The target is a peptide-methionine (S)-S-oxide reductase from Paenibacillus, or possibly one domain of it: MIDIQVYNPKWAEQFEQIKHILTKQLQELMLHIEHVGSTSIVEQIAKPILDIVVVIPSRQQLPEVITALSLLGYHYRGDLGVEGREAFGRIDDYVPWQPDQQVWMNQHLYVCAQDNLELHRHLTFRNYLRQHLDEVIAYGQLKQQIIKQTEDREQYTILKTDFVEGILAKANRSSF

The starting binder is a nanobody (VHH): EVQLVESGGGLVQAGGSLRLSCVASGINLEDSTLAWYRQPPGNERDWVATIKERRLYYADSVKGRFTVSRDNAKNTLYLQMNSLEPEDTATYYCWDNNNFIWGQGTLVTVSS

Here is the predicted structure of the unmutated complex.
């Protein structure tokens, strides 16, 4: 089921709360935590799922990160076919676990080394759209058109690929 | 445009020391997460050290022998390499995490 919503400022608010929890848990294991994907872009219509990347110095920290995240209720799922982007699932809707047992939004949590190319692509896409409202509107229109064509999540992702690659190409020309 | 330029590489005997520099232009290094990597001949690029604000991270292979630091006034990242071993032979690159930019590299050769 593809549920696309207008941008909700609570997406950024929940991200910041989760980032704070992750920062306390991971401390000196990590470098920083990034909000990526459509929920990180003001005015972007999106599925209400937070895409979160924990950035670490290198894969040398990954075993300790896996252990630390497990204490919050995240379980390691491997890279799921995306080299160097380590995916984590949630045991339940209360993850990351806190004493007050808050229910959180759906999340895709990833861990990447700082030099990971997929991480760079996520950041480049986000940063470009944050600066270009016309592209945010165009992306939203594309998403609405795709939903009329299919309810398959895999097909939805495939149909966005040309737009995503186009944005990355534009961002690279702007940097040079 | 952001640029990173390494210098200080050269030939050194095992047990010796070298200090590498990475001078940045187009960015303020004070706010950046910065790293050193090295690429041994015929091998992949390996992480060496990272500096983020006041936190220092080191690969196990260099811990205790290498020190990363920066001089914000000179917009320069440093790598002090002591007790060098032949396996430290590599091209050393600086890396700016914030801009995803590599330097050009500087060759370090450690002879036995």
């Amino acid at each position: 089921m593809i549920d696309i919503q207008v941008y909700n400022p609570k997406w950024a608010e929940q991200f910041e709360q989760i980032k704070h929890i992750l920062t306390k848990q991971l401390q000196e294991l990590m470098l920083h935590i990034e909000h990526v994907g459509s929920t990180s872009i003001v005015e972007q219509i999106a599925k209400p799922i937070l895409d979160i990347v924990v950035v670490i110095p290198s894969r040398q920290q990954l075993p300790e990160v896996i252990t630390a995240l497990s204490l919050l209720g995240y379980h390691y799922r491997g890279d799921l076919g995306v080299e160097g982007r380590e995916a984590f699932g949630r045991i339940d809707d209360y993850v990351p676990w806190q004493p007050d047992q808050q229910v959180w939004m759906n999340q895709h949590l990833y861990v990447c080394a700082q030099d990971n190319l997929e991480l760079h692509r996520h950041l480049t896409f986000r940063n470009y759209l944050r600066q270009h409202l016309d592209e945010v509107i165009a992306y939203g229109q594309l998403k609405q058109q795709i939903i009329k064509q299919t309810e398959d999540r895999e097909q939805y992702t495939i149909l966005k690929t040309d737009f995503v690659e186009g944005i990355l190409a534009k961002a690279n020309r702007s940097s040079f | 445009e952001v640029q990173l330029v390494e210098s200080g590489g050269g030939l050194v005997q095992a047990g010796g020391s070298l200090r590498l520099s990475c001078v940045a232009s187009g960015i303020n290094l004070e706010d950046s997460t910065l790293a050193w990597y090295r690429q041994p001949p015929g091998n992949e690029r390996d992480w060496v050290a990272t500096i983020k604000e006041r936190r220092l991270y080191y690969a196990d292979s260099v811990k205790g022998r290498f020190t990363v630091s920066r001089d914000n006034a000179k917009n320069t990242l440093y790598l002090q390499m002591n007790s060098l071993e032949p396996e430290d032979t590599a091209t050393y690159y600086c890396w700016d995490n914030n801009n995803f930019i590599w330097g050009q590299g500087t060759l370090v050769t450690v002879s036995s």

The site takes in target L31 and H32 on a strand, Q27 and E28 on a helix, the stretch from P57 to Q60, and a loop running from Q114 toward helical H120. Residues are numbered sequentially along each chain, without an antibody numbering scheme. All structures and binding outcomes here are computed predictions, not measurements.

At the start, binder T33 in CDR1 and T50, K52 and Y57 in CDR2 gather around target L31, with R55 reaching target Q27 and E28. Binder W95 and F100 in CDR3, along with framework Y37, lie against the Q114 loop, while framework W47 covers target P57, S58 and Q60. Each candidate makes one change to the working design, the best so far, and is compared with it.

Carrying Y57L, the binder is predicted to bind far more weakly than the working design. In CDR2, the tyrosine rests against target E28, L31 and P57 and hydrogen-bonds to the backbone of target M30. With leucine, the binder has no reliable placement on the target. Leucine is hydrophobic too, but shorter and branched, which suggests that this spot needs the broad face of a ring.

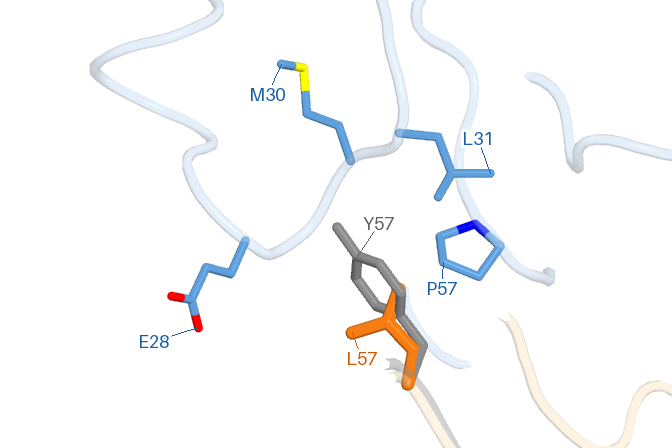
Y57L laid onto the earlier design's pose near target E28, M30, L31 and P57, with the old side chain gray, the new one orange and target residues blue. Only one of the repeated predictions is pictured each time, with dashes for its possible hydrogen bonds; the text counts only contacts that most of the models share.

The A35N variant, set against the working design, is a stronger predicted binder. This CDR1 alanine only grazes target Q114, whereas asparagine hydrogen-bonds to it. Amides can both donate and accept hydrogen bonds, so the pairing plausibly explains the gain. Elsewhere, binder K52 gains a bond to the target L31 backbone and F100 meets target L117, while T50 loses touch with L31 and R55 loses its bond to the target Q27 backbone. A35N is carried forward.

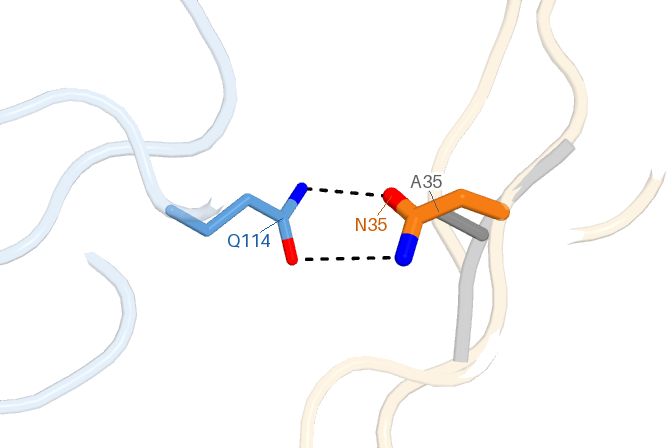
A35N beside target Q114.

If F100T is introduced, binding is expected to weaken sharply. The CDR3 phenylalanine lies across target D115, L117 and H120, and the threonine variant yields no dependable complex. A small, polar side chain probably cannot cover the surface that the ring spans.

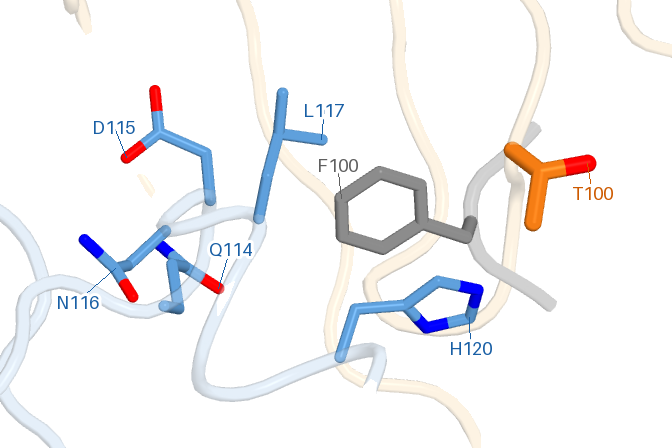
F100T laid onto the earlier design's pose, with target Q114, D115, N116, L117 and H120.

For N97D, the prediction against the working design is much worse. Binder N97, in CDR3, hydrogen-bonds to target Q114, and with aspartate the binding geometry becomes uncertain. The two side chains are almost the same shape, so the likely cause is the new negative charge or the loss of a hydrogen-bond donor.

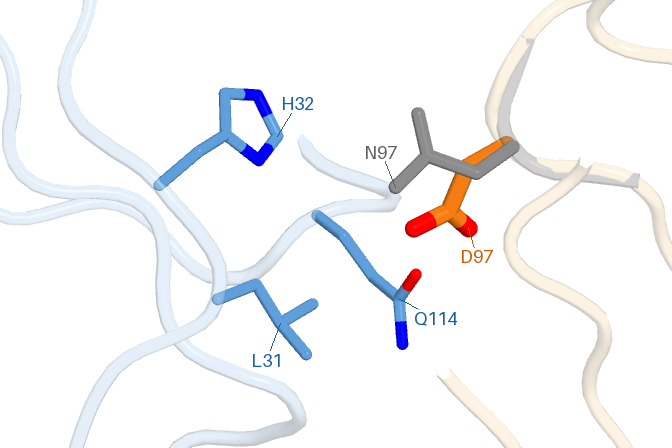
N97D laid onto the earlier design's pose, with target L31, H32 and Q114.

With Y57S, the binder is greatly impaired in predicted binding. In the working design, the tyrosine now hydrogen-bonds to the backbone at target E28 and M30 while resting on L31 and P57. Serine leaves the binder without a credible pose. It keeps a hydroxyl but has neither the reach nor the nonpolar surface of tyrosine, again pointing to the ring.

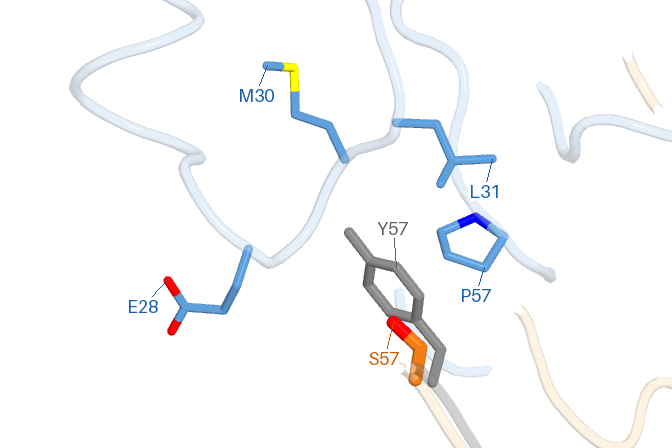
Y57S with target E28, M30, L31 and P57.

The N35P variant is a far weaker modelled binder than the working design, and its position on the target is unresolved. Proline cannot reproduce the asparagine's hydrogen bond to target Q114. Since the starting alanine also lacked that bond, proline probably does further harm by constraining the backbone and removing its NH group.

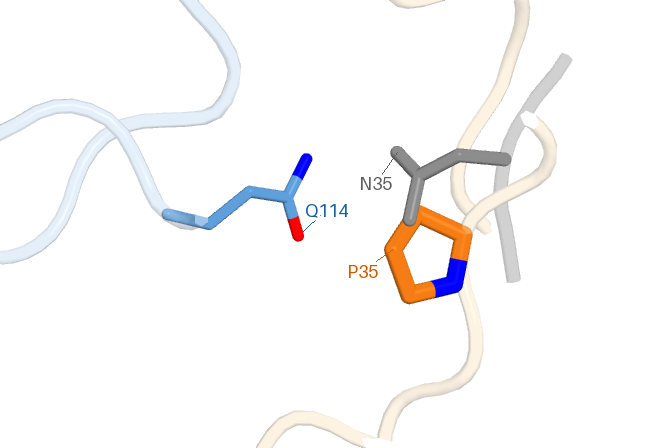
N35P beside target Q114.

Introducing T50D is predicted to weaken binding severely. This CDR2 threonine supplies another hydrogen bond to target Q114, and no trustworthy arrangement emerges with aspartate. A carboxylate is costly to strip of water, and it may be unwelcome in the space between target Q114 and the nonpolar L31 and P57.

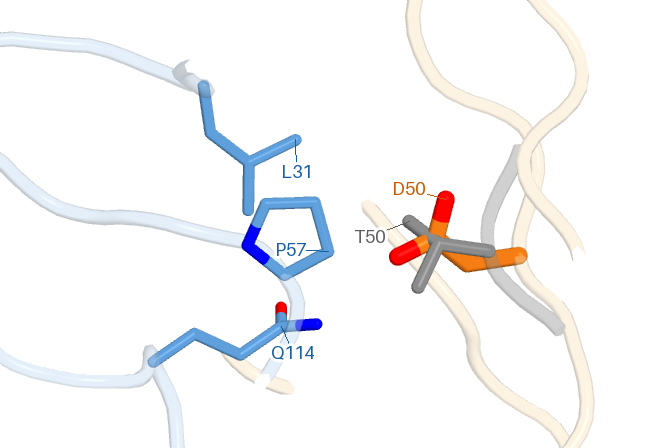
T50D laid onto the earlier design's pose, with target L31, P57 and Q114.

Compared with the working design, A59D comes out worse in predicted binding. At this CDR2 position, alanine and aspartate alike only brush target Q60, so the contacts do not explain the loss. The alanine stays.

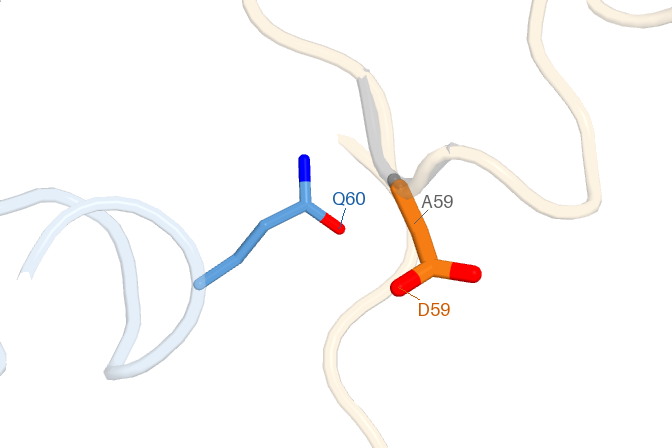
A59D beside target Q60.

Carrying N35D, the binder is expected to bind much less well, and it finds no convincing placement. Aspartate could still accept a hydrogen bond from target Q114, but it cannot donate one as asparagine can, and it brings a charge. Together with the results at binder positions 50 and 97, this suggests that the surroundings of Q114 tolerate acids poorly.

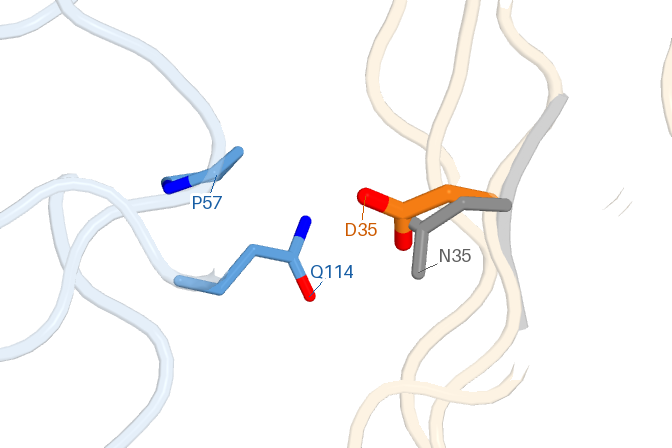
N35D laid onto the earlier design's pose, with target P57 and Q114.

The Y57H variant is a weaker predicted binder than the working design, though the loss is milder than with leucine or serine. Histidine stays against target P57 but gives up the contact with L31 and the backbone bonds to E28 and M30. Its smaller, more polar ring seems to do only part of the aromatic job.

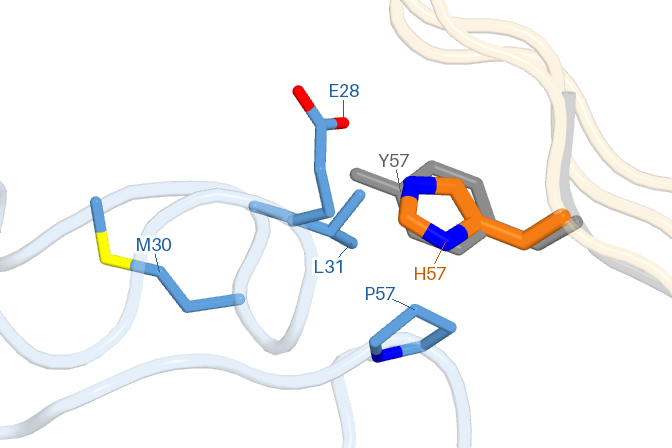
Y57H with target E28, M30, L31 and P57.

If Y57F is introduced, binding is predicted to improve. Phenylalanine keeps the contacts with target L31 and P57 and, having no hydroxyl, drops both backbone hydrogen bonds. Binder R55 regains its bond to the target Q27 backbone, while K52 loses its bond to that of L31. The six-membered ring thus appears to be what matters, and the tyrosine's bonds may not have repaid the cost of taking its hydroxyl out of water. Y57F joins A35N in the working design.

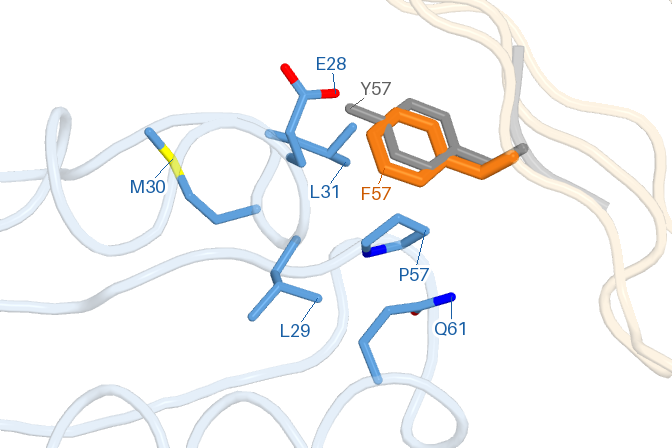
Y57F with target E28, L29, M30, L31, P57 and Q61.

For F100M, the computed result is worse binding than the working design. Phenylalanine touches target D115, L117 and H120, but methionine holds only H120, and farther away binder D60 stops resting against target Q60. A flexible hydrophobic chain appears to be an incomplete substitute for a flat, rigid ring.

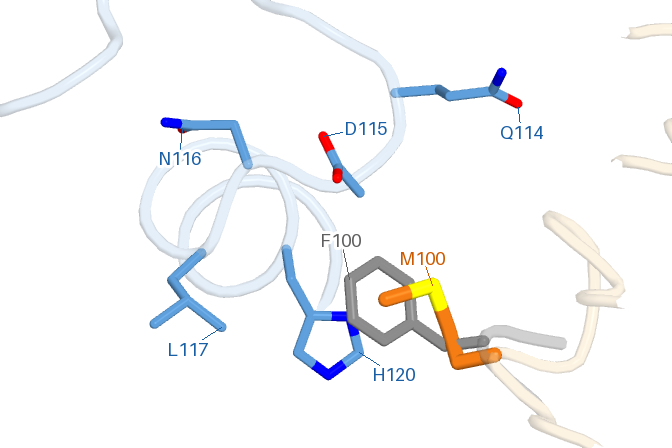
F100M with target Q114, D115, N116, L117 and H120.

With T50S, the binder is essentially unchanged in predicted binding. Serine makes a hydrogen bond to target Q114 just as threonine does. A small, neutral hydroxyl side chain seems sufficient here, with the methyl group adding little. The working design keeps T50.

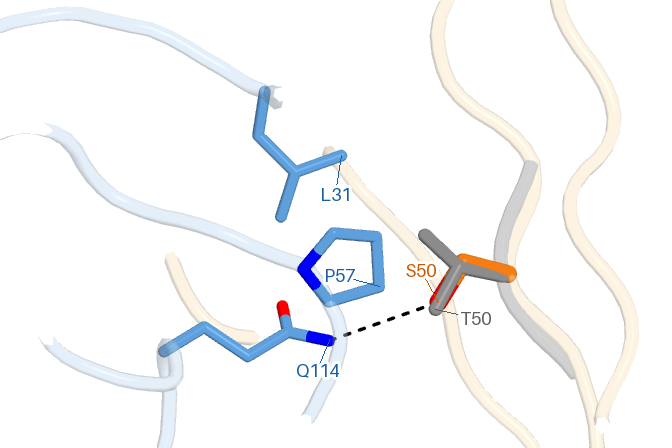
T50S with target L31, P57 and Q114.

The F100H variant, set against the working design, is predicted to be the weaker binder. Histidine lies against target H120 and hydrogen-bonds to it, but loses D115 and L117. Binder Y37 also gains a hydrogen bond to target D115, and N97 settles against target Q114. These additions evidently fall short, suggesting that broad nonpolar coverage is worth more here than extra hydrogen bonds.

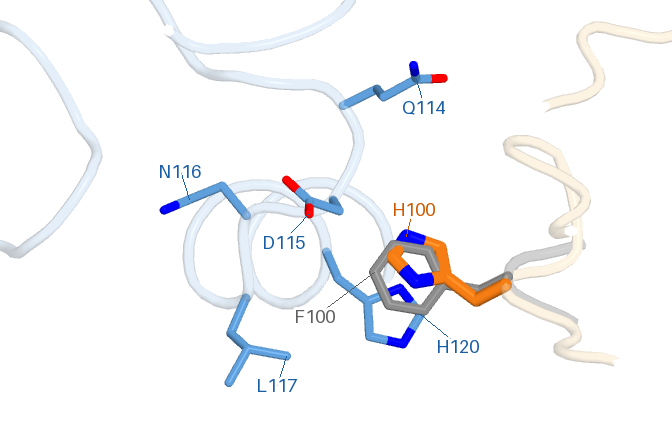
F100H with target Q114, D115, N116, L117 and H120.

If N35F is introduced, modelled binding falls steeply and the complex has no well-defined arrangement. The hydrogen bond to target Q114 is no longer possible, and a large ring probably crowds a space that accommodates alanine or asparagine.

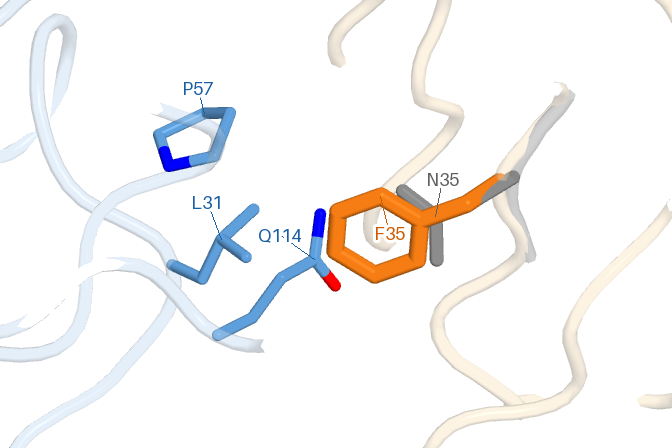
N35F laid onto the earlier design's pose, with target L31, P57 and Q114.

Against the working design, Y58Q is about equivalent in predicted binding. This CDR2 residue hydrogen-bonds to target Q60 through its own backbone, which glutamine does equally well, so the side chain probably matters little. Binder K52 picks up a bond to the target L31 backbone and N97 a contact with target Q114, without a clear benefit. Y58 is retained.

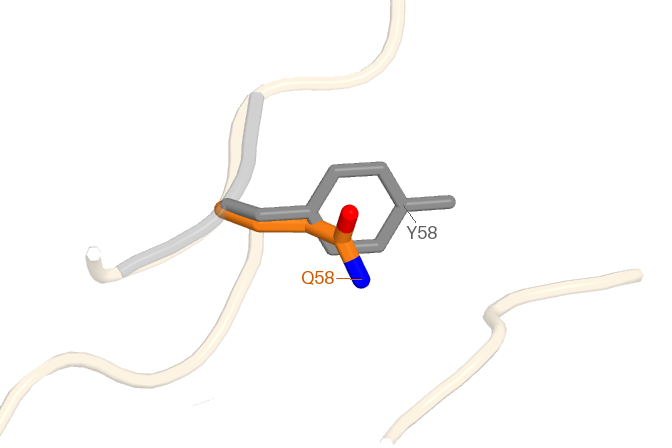
Y58Q, with no target residue close enough to be drawn.

Carrying N97Y, the binder is improved in predicted binding. Where asparagine makes a single hydrogen bond to target Q114, tyrosine lies against target H32, V55, Q114 and L123 and hydrogen-bonds to E34. Binder T33 gains a hydrogen bond to target H32, and K52 touches H32 and bonds to the L31 backbone, though W47 loses contact with target Q60. The ring seems to fill space that asparagine left unused, with its hydroxyl finding an acidic partner. That nearby glutamate may also help explain the poor result with aspartate. N97Y is kept.

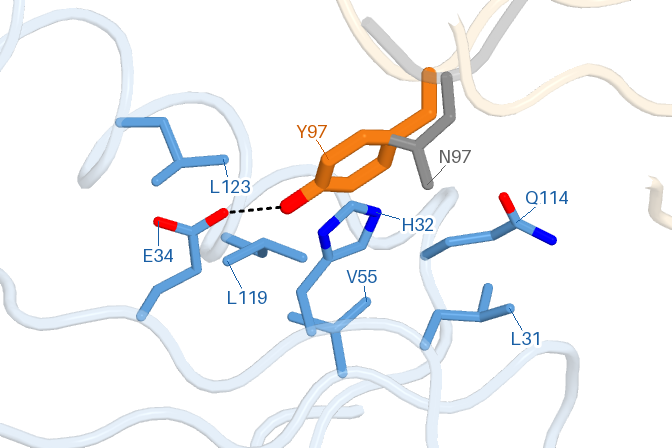
N97Y with target L31, H32, E34, V55, Q114, L119 and L123.

The best design overall is A35N+Y57F+N97Y, which has a confidently modelled interface and is predicted to bind far better than the start: EVQLVESGGGLVQAGGSLRLSCVASGINLEDSTLNWYRQPPGNERDWVATIKERRLFYADSVKGRFTVSRDNAKNTLYLQMNSLEPEDTATYYCWDYNNFIWGQGTLVTVSS

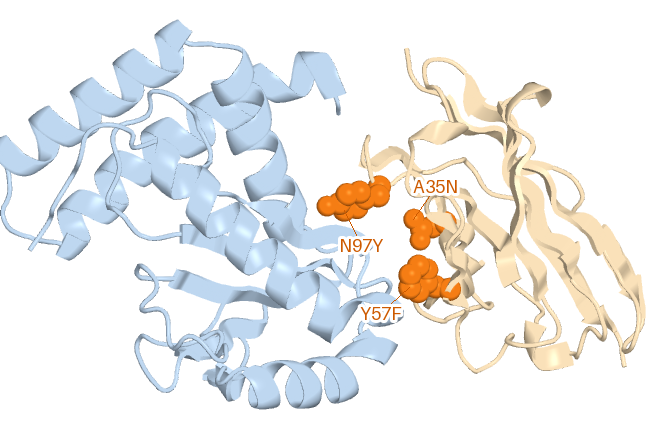
The whole final complex, with the target pale blue, the binder pale orange and the side chains that differ from the start as orange spheres.

The predictions favor a binder that surrounds target Q114 with compact, neutral hydrogen-bonding groups and covers the neighboring surfaces with aromatic rings. The polar part comes from asparagine at binder position 35 and threonine or serine at 50. Among the rings, phenylalanine does best at binder 57, over target L31 and P57. Tyrosine suits binder 97, where it reaches target H32, V55 and L123 and bonds to E34. Phenylalanine also beats every alternative tried at binder 100, although in the final complex it touches only target H120.

Binder T33, K52 and R55 support the stretch from target Q27 to H32, Y37 and W95 meet the Q114 loop, W47 covers target P57 and S58, and D60 bonds to target Q60. None of these is varied, so their side-chain preferences remain open. Binder position 58 works through its backbone and accepts either tyrosine or glutamine.

The predictions disfavor aspartate at binder positions 35, 50 and 97, and less strongly at 59. They also argue against proline or a bulky ring at 35, and against smaller, more polar or nonaromatic replacements for the phenylalanines at 57 and 100, even when the replacement offers an extra hydrogen bond.